An antibody Fv against an ArsR/SmtB family transcription factor

The binder covered a mixed surface of helices, strands and loops on an ArsR/SmtB family transcription factor from Bacillaceae. Acidic and basic side chains lay there alongside small hydrophobic patches. All structures here were predicted, and every statement about binding was computed from them rather than measured.

Target sequence: MEQLKEAQLVFKALGEEKRVEIIRIVNAKREICIAELGPLVGMAQSRLSYHMKILLDTEIVRKEKRGTFSFYALNRDVLEAYLLSDTINHLLND

Starting Fv: VH: QVQLQQSGPGLVKPSQTLSLTCTVAGGSVSKSSTIWSWIRQPAGKGLEWIGRIFNSVITHYNPSLKSRVTISVDTSKNQFSLRLSSVTAEDTAVYYCARTGEDKDKLYPGMDVWGKGTTVTVSS VL: AIRMTQSPSSLSASVGDRVTITCQASQDIDYYLNWYQQKPGKAPKLLIYVADRLQTGVPSRFSGSGFGTDFTFTISSLQPEDIATYYCQQDFSKIRTFGQGTKLEIK

Predicted structure:
């Protein structure tokens, strides 16, 4: 039951068009901080932080703190757990 | 600091099931986003990935072995296990367990923690 | 499954030499390639992840590069303790695969 709940949250996270745009940019950059990501997505930091929390809570994205900055990167293994590899490639690259 | 402690028999007869266990110390086998893996190595040969378990239930196996492999988690014992059925002499190898992904402050976890290995001989 | 081919399968070099090992993937794996060192009788040790990042505690003489299908592992100045077998491994796919290994010996 908890595993089904985790899958549901991942699919809900990917159901938002703006979060898909975020993960495409994060994947393309390998890793990125919020200050750089905001302008690329065209999103104010408060709105971006809301989406990033959902991506972090579902573990679609990982975070690493480097001094006072946080860097974010795609956790491809979460996507590989629930999606076909071809679907992931279309999701990230189309 | 997570450590992996391997156990299981070193000798298995042909056609039997090989059963190995890896006990997680200093962490939880149920940790989210953590991948628990099994790898083997025949004497003098390279590493062969056997399979993994993610989120206690989601498994992916080497296609060449998948009809014979089961990887499972026992949360009450803080362990994950490998079962390999119908063994032959070709399954004689050192078997390793490994962890991926438990360090949540790291963007790109690899297999960064390994057990010491268990030598398994398949012989009558 | 994604096939990983290492070259060479073995080599000998002198202390201080620059050593290069290559790994080729059968399909594009972006930067999802790791390098492991295995000394005789020991479990493998992660040296390099995501093609070019050093694992904590790994000496700076080790480096990696590549993207897509062609990857390179380099030891800038070989030391006696670097006698080992080196493996590449892709983690692009849920079905992980290793290269066949490269055995490195000191002349």
């Amino acid at each position: 039951m908890e595993q089904l709940k985790e899958a549901q949250l991942v699919f809900k996270a990917l159901g938002e068009e703006k979060r898909v745009e975020i993960i495409r940019i994060v994947n393309a950059k390998r890793e990125i901080c919020i200050a750089e990501l905001g302008p690329l997505v065209g999103m104010a930091q408060s709105r971006l932080s809301y989406h990033m929390k959902i991506l972090l809570d579902t573990e679609i994205v990982r975070k690493e703190k480097r001094g006072t900055f946080s860097f974010y990167a795609l956790n491809r293994d979460v996507l590989e757990a629930y999606l076909l590899s071809d679907t992931i490639n279309h999701l990230l690259n189309d | 600091q997570v450590q992996l402690q391997q156990s299981g028999p070193g000798l298995v007869k042909p056609s039997q099931t090989l059963s190995l266990t890896c006990t997680v110390a200093g962490g939880s086998v149920s940790k989210s986003s953590t991948i628990w893996s099994w790898i083997r190595q025949p004497a003098g040969k390279g590493l062969e990935w056997i399979g993994r378990i993610f989120n206690s239930v989601i498994t992916h196996y080497n296609p060449s072995l998948k009809s014979r492999v089961t990887i499972s988690v026992d949360t009450s014992k803080n362990q994950f296990s490998l079962r390999l059925s119908s063994v032959t002499a070709e399954d004689t190898a050192v078997y390793y367990c490994a962890r991926t992904g438990e360090d949540k402050d790291k963007l790109y976890p690899g297999m960064d923690v390994w057990g010491k290995g268990t030598t398994v001989t398949v012989s009558s | 499954a994604i096939r990983m081919t290492q070259s060479p399968s073995s080599l000998s070099a002198s202390v201080g030499d620059r050593v290069t090992i290559t790994c080729q993937a059968s399909q594009d794996i972006d930067y999802y390639l790791n390098w492991y060192q295995q000394k005789p009788g020991k479990a493998p040790k992660l040296l390099i992840y995501v093609a070019d990042r050093l694992q904590t505690g790994v000496p700076s003489r080790f480096s990696g590069s590549g993207f897509g299908t062609d990857f390179t592992f380099t030891i800038s100045s070989l030391q006696p303790e670097d006698i080992a077998t080196y493996y590449c491994q892709q983690d692009f796919s849920k079905i992980r695969t290793f290269g066949q290994g490269t055995k490195l010996e000191i002349k």

Binder residues carry HC or LC for the heavy or light chain, and residues without a prefix belong to the target. Numbering is sequential along each chain.

At the start, HC CDR1 touched Glu59, and HC CDR2 covered Val78, Ala81 and Tyr82. HC CDR3 lay against the strands bearing Arg62 to Glu64 and Phe71 to Ala73. The light chain met Arg30, Glu31, Arg76 and Glu80, while HC Arg52 and LC Arg96 both paired with Asp77. Each variant was built on and compared with the current lead, initially this design.

Replacing HC Gly101 with Tyr and HC Leu107 with Lys was predicted to diminish binding sharply. HC Gly101 had grazed Arg62, while HC Leu107 had nestled against both strands and Glu31. The variant could not be placed reliably, so added bulk and a charge near Arg62 were only possible explanations.

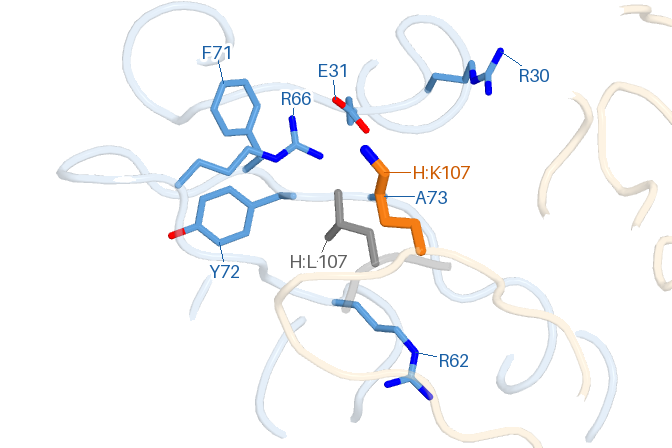
HC Leu107 to Lys, overlaid on the earlier pose near Glu31, Arg62 and Phe71, with the old side chain gray, the new one orange and target residues blue. The close-ups each come from a single predicted structure, whose polar contacts are dashed; some don't hold up in repeat predictions, and the text doesn't count them.

With HC Ser32 to Arg and HC Tyr108 to Trp, the modelled interaction got stronger. HC Ser32 had hydrogen-bonded to Glu59; arginine packed against it, formed a salt bridge and reached the Asp57 backbone. HC Trp108 traded the tyrosine's hydrogen bonds to Glu31 and the Arg30 backbone for packing on both, still touching Ala73. Either the longer reach or the broader ring could have helped, and this variant became the current lead.

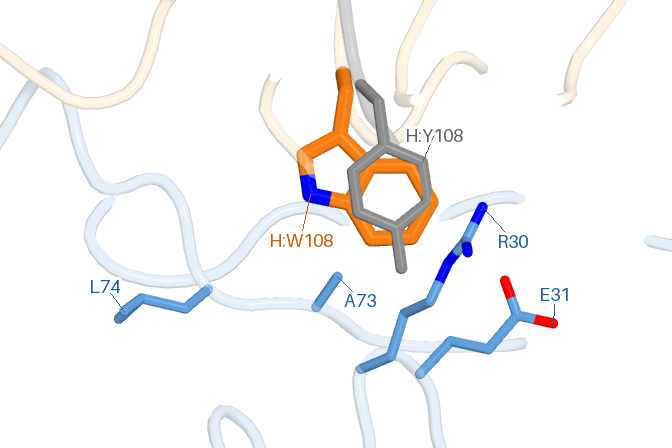
HC Tyr108 to Trp beside Arg30, Glu31, Ala73 and Leu74.

HC Arg32 back to Ser, together with HC Arg52 to Tyr, weakened the modelled interaction. The serine kept only a hydrogen bond to Glu59, and the tyrosine gave up the Asp77 salt bridge to brush Glu80 and Ala81. New HC CDR2 contacts with Tyr82 apparently did not make up for these losses on an acidic surface.

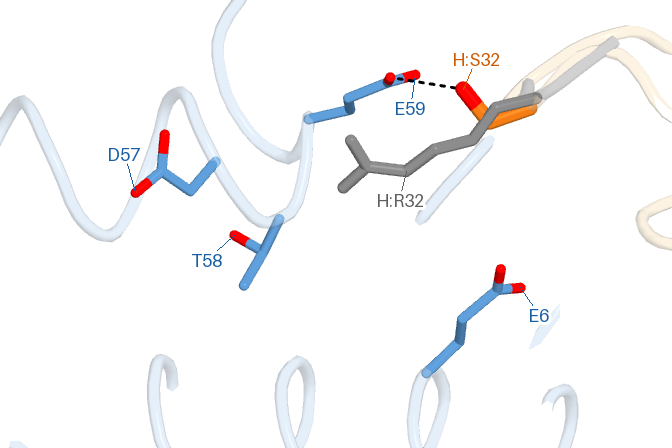
HC Arg32 to Ser beside Glu6, Asp57, Thr58 and Glu59.

A large drop in predicted binding followed HC Asn55 to Ile with HC Leu107 to Gly, and no dependable pose emerged. HC Asn55 had only skimmed Gln3, Glu6 and Tyr82. Glycine removed the side chain resting on the strands and may have loosened the loop, though the isoleucine could also have contributed.

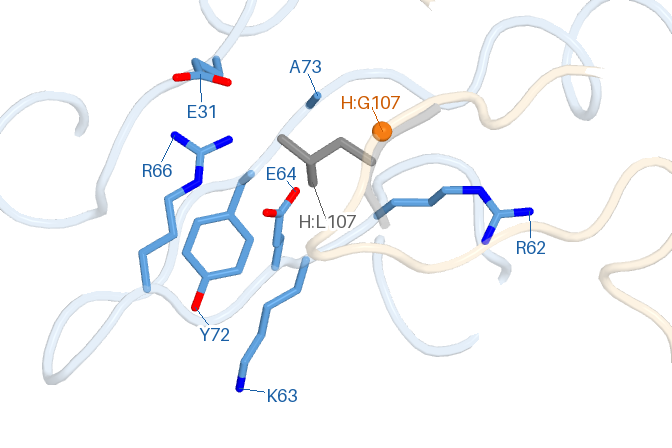
HC Leu107 to Gly, overlaid on the earlier pose near Glu31, Arg62 and Tyr72.

HC Leu107 to Ile and LC Val50 to Ile were together predicted to diminish binding. HC Ile107 made a backbone hydrogen bond to Glu64 but lost the leucine's contact with Glu31, Phe71 and Tyr72. LC Ile50 kept its backbone bond to Arg30 and added packing there, while HC Ile58 slipped off Ala81. Branching close to the backbone may have suited HC position 107 poorly.

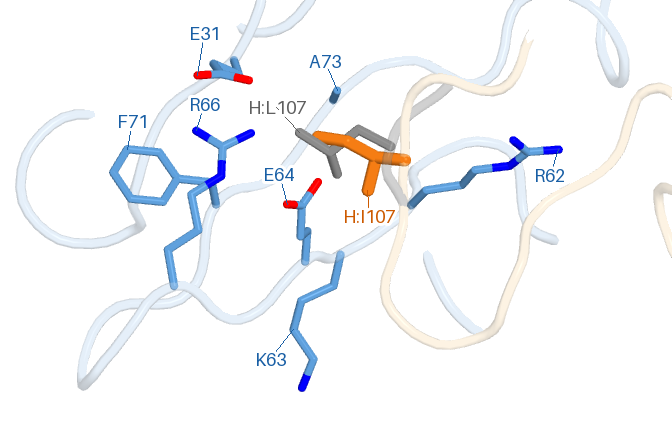
HC Leu107 to Ile among Glu31, Arg62, Glu64, Phe71 and Ala73.

The modelled interaction became much weaker with LC Tyr32 to Trp and LC Phe92 to Asn. Tryptophan still packed on Arg76, but asparagine retained only the backbone hydrogen bond to it. Nearby, LC Lys94 lost its salt bridge to Glu80, which paired with HC Arg52 and LC Arg96 instead. Removing a ring from Arg76 may have unsettled this region.

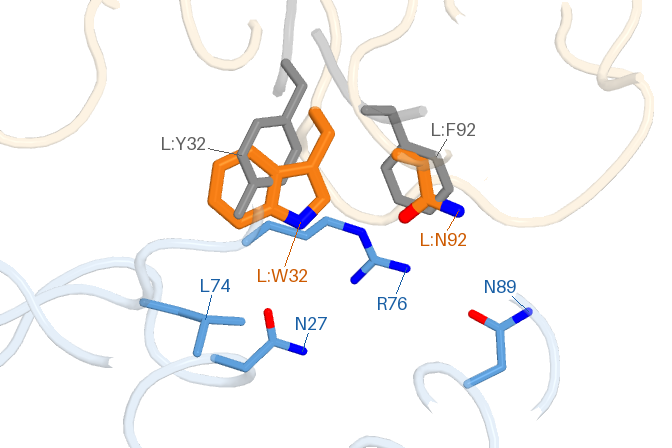
LC Tyr32 to Trp and LC Phe92 to Asn near Asn27, Leu74, Arg76 and Asn89.

Combining HC Ile58 to Ala with HC Leu107 to Val was predicted to diminish binding greatly. The original side chains had covered separate patches, HC Ile58 on Ala81 and Tyr82 and HC Leu107 on the strands. Shrinking both plausibly cost hydrophobic packing, although the new pose was too uncertain to confirm it.

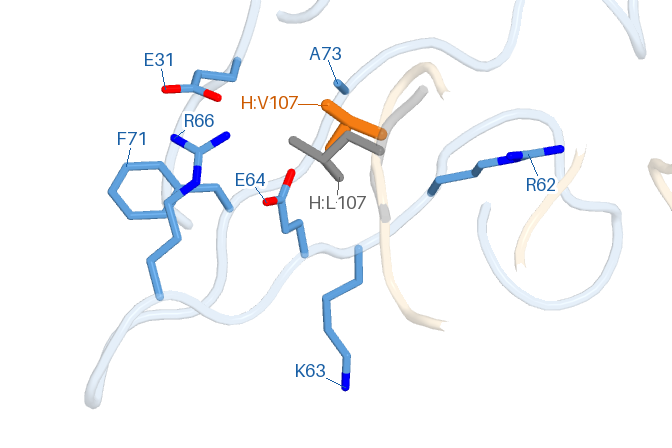
HC Leu107 to Val near Glu31, Arg62, Glu64 and Phe71.

HC Lys106 to Asp with HC Pro109 to Glu left the modelled interaction far weaker and the pose unresolved. The lysine had lightly touched Arg62 and Glu64, and the proline had rested on Arg62. Acids might seem suited to that arginine, but they could have repelled Glu64, and losing proline could have relaxed the loop's shape.

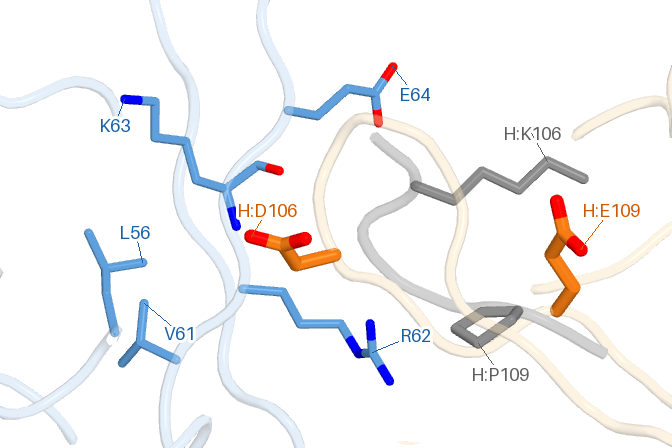
HC Lys106 to Asp and HC Pro109 to Glu, overlaid on the earlier pose near Arg62, Lys63 and Glu64.

For LC Tyr31 to Asn with LC Phe92 to Tyr, predicted binding fell steeply. The original rings had lain against Arg30 and Arg76, respectively, and aromatic faces pair well with arginine. With no trustworthy pose, the effects of removing one ring and adding a hydroxyl to the other could not be separated.

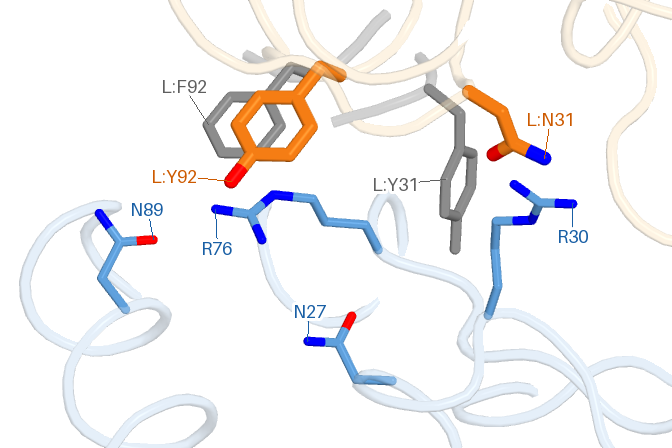
LC Phe92 to Tyr and LC Tyr31 to Asn near Asn27, Arg30, Arg76 and Asn89.

HC Asp105 to Asn and LC Arg53 to Lys left the modelled interaction about the same. HC position 105 stayed at the fringe, near Lys63 and Glu64. LC Lys53 preserved both the salt bridge to Glu31 and the potentially repulsive approach to Arg30 and Arg66. The current lead was retained.

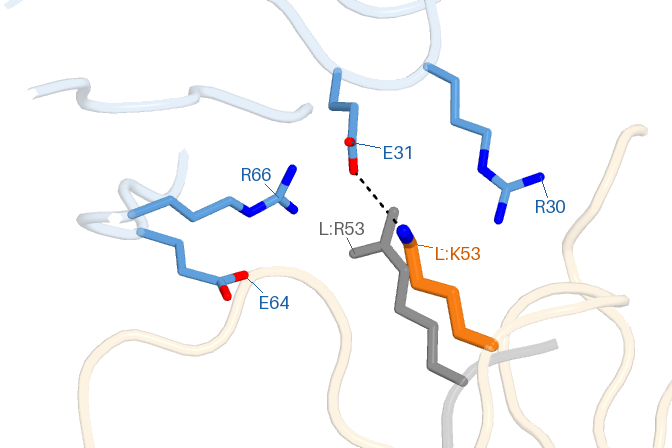
LC Arg53 to Lys beside Arg30, Glu31, Glu64 and Arg66.

HC Gly110 to Val with LC Asp91 to Ser was predicted to boost binding. Neither position touched the target consistently before or after, but HC Glu102 now packed on Arg62. An indirect effect on loop shape was possible, though the contacts offered little explanation. Both replacements were carried into the current lead.

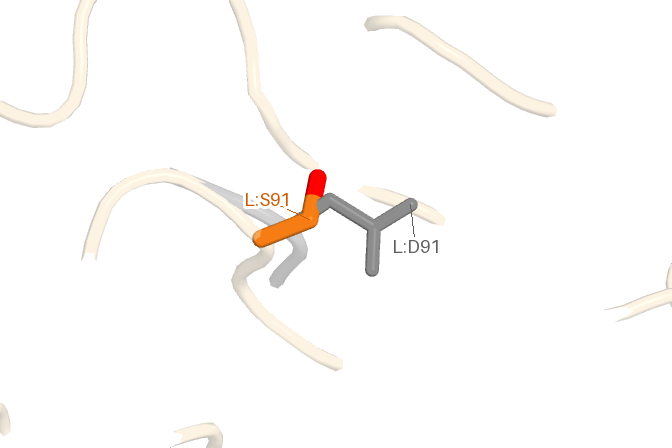
LC Asp91 to Ser, with no target residue close enough to be drawn.

Predicted binding held steady with HC Ser33 to Met and LC Tyr32 to Arg. Methionine exchanged a hydrogen bond to Glu59 for packing. The arginine still lay against Arg76 and added hydrogen bonds to Asn27 and the Leu74 backbone, while LC Tyr31 reached the Asn27 backbone. These extra bonds brought no net gain, and the pair was not kept.

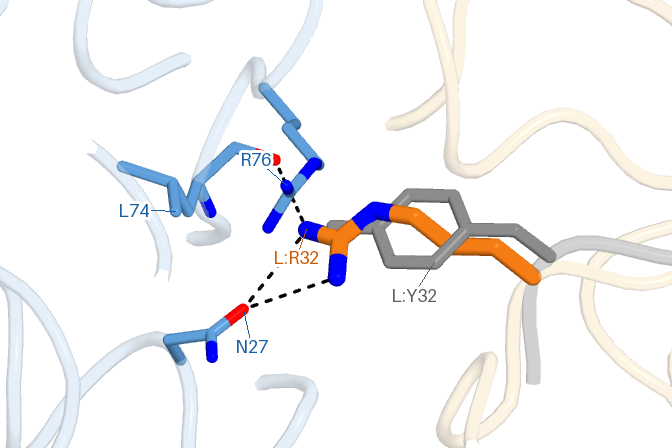
LC Tyr32 to Arg beside Asn27, Leu74 and Arg76.

LC Tyr31 to Phe and LC Asp52 to Thr made little difference to the modelled interaction. Phenylalanine preserved the packing on Arg30, whereas threonine lost the salt bridge and hardly reached it. Both the hydroxyl and the ion pair seemed dispensable with the ring in place.

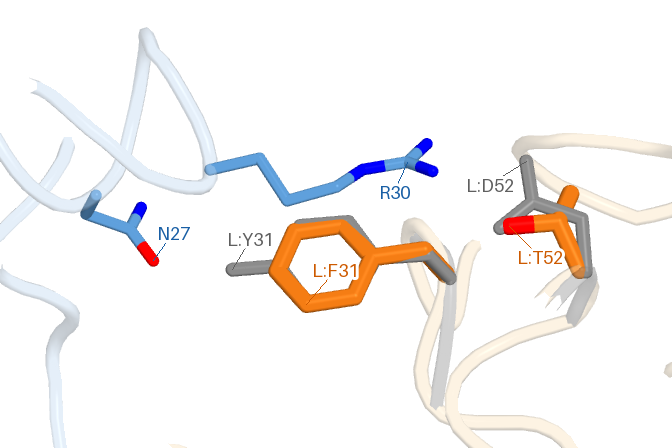
LC Tyr31 to Phe and LC Asp52 to Thr beside Asn27 and Arg30.

With HC Arg32 to Tyr and HC Glu102 to Asp, predicted binding was essentially unchanged. The arginine had by now formed salt bridges with Glu6 and Glu59; tyrosine instead packed on them and Thr58, bonding to the Thr58 backbone. HC Asp102 paired with Arg62 but sat near the like charge of Glu59. Gains and losses may have cancelled.

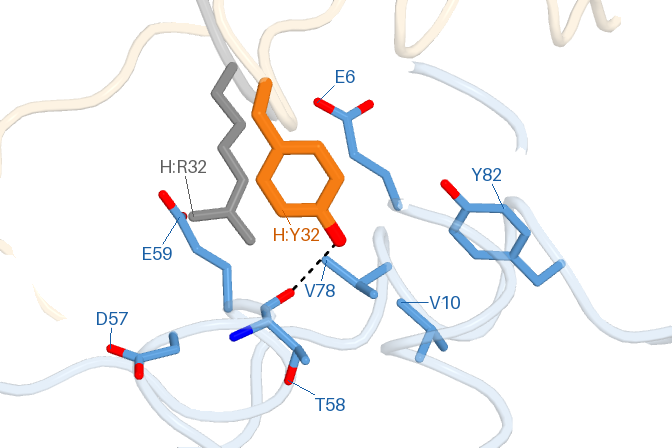
HC Arg32 to Tyr near Glu6, Asp57, Thr58 and Glu59.

HC His60 to Asn with LC Arg53 to Ser neither strengthened nor weakened the modelled interaction appreciably. The asparagine lost the histidine's contact with Ala81. The serine gave up the Glu31 salt bridge but replaced a like-charge approach to Arg30 with a hydrogen bond, and HC Trp108 engaged Glu31. This looked like an even exchange.

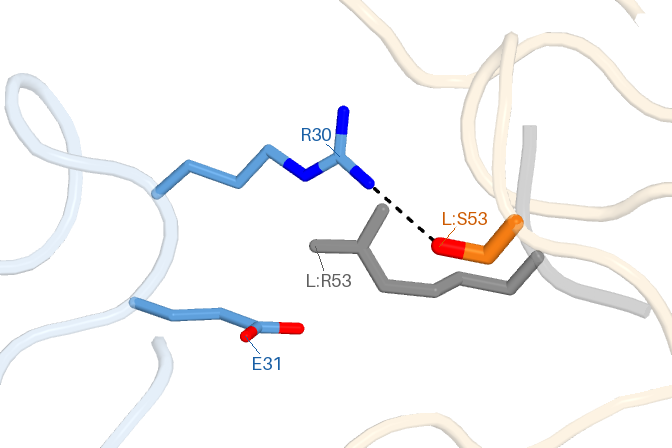
LC Arg53 to Ser beside Arg30 and Glu31.

HC Arg32 to Lys and LC Tyr32 to Arg gave much the same predicted binding. The lysine packed on Glu6 and Glu59 and kept the Asp57 backbone bond, without the salt bridges. LC Arg32 again reached Asn27 and Leu74. As with tyrosine, reach at HC position 32 appeared to matter more than ion pairing.

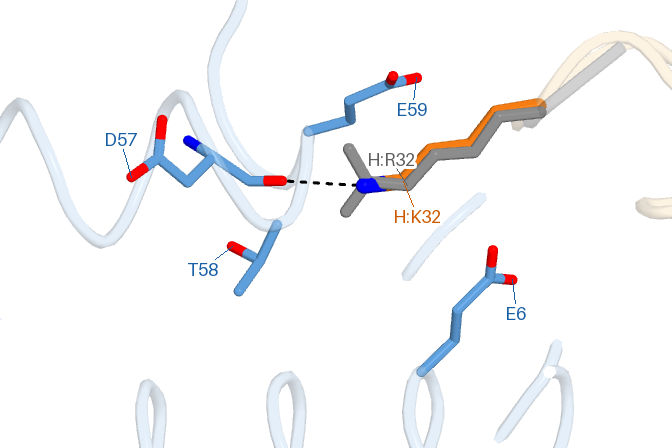
HC Arg32 to Lys beside Glu6, Asp57, Thr58 and Glu59.

After HC Leu107 to Ala and LC Lys94 to Arg, the modelled interaction stayed comparable. Alanine lost the packing on Glu31 and Phe71 to Ala73, yet touched Arg62 and Lys63 and kept the backbone bond to Glu64. LC Arg94 reproduced the lysine's contacts with Glu80 and Leu83. Unless the arginine compensated, leucine's bulk was not essential, so size alone could not explain the earlier losses involving HC position 107.

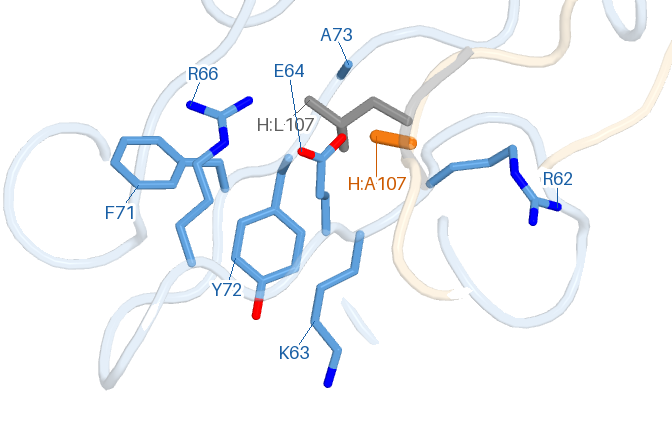
HC Leu107 to Ala near Arg62, Lys63, Glu64 and Phe71.

The best design overall carried HC Ser32 to Arg, HC Tyr108 to Trp, HC Gly110 to Val and LC Asp91 to Ser. Its interface was confidently modelled, and its predicted binding was far stronger than the starting design's.

Final Fv: VH: QVQLQQSGPGLVKPSQTLSLTCTVAGGSVSKRSTIWSWIRQPAGKGLEWIGRIFNSVITHYNPSLKSRVTISVDTSKNQFSLRLSSVTAEDTAVYYCARTGEDKDKLWPVMDVWGKGTTVTVSS VL: AIRMTQSPSSLSASVGDRVTITCQASQDIDYYLNWYQQKPGKAPKLLIYVADRLQTGVPSRFSGSGFGTDFTFTISSLQPEDIATYYCQQSFSKIRTFGQGTKLEIK

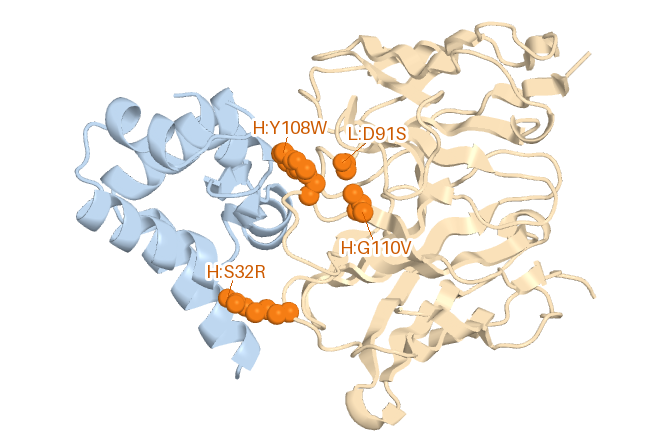
The final complex, with the target pale blue, the binder pale orange and side chains differing from the start as orange spheres.

Because replacements came in pairs, preferences at single positions remained inferences. The predictions favored a long or large side chain at HC position 32 against Glu6 and Glu59, and positive charges at HC position 52 and LC positions 94 and 96 facing Asp77 and Glu80. They favored hydrophobic cover on Ala81 and Tyr82 from HC Ile58, aromatic rings at LC position 31 and HC position 108 against Arg30, and LC Phe92 against Arg76. Along the strands, they favored Leu or Ala at HC position 107 and retention of HC Pro109, with HC Val110 and LC Ser91 together in support.

The modelled interface tolerated changes at HC positions 33, 60 and 105 and LC positions 52 and 53. On these predictions, the replacements to avoid were Lys, Gly, Val or Ile at HC position 107, acids at HC positions 106 and 109 together, Asn or Tyr at LC position 92, and those that stripped charge or packing from the Asp77 to Tyr82 helix through HC Arg52 or HC Ile58.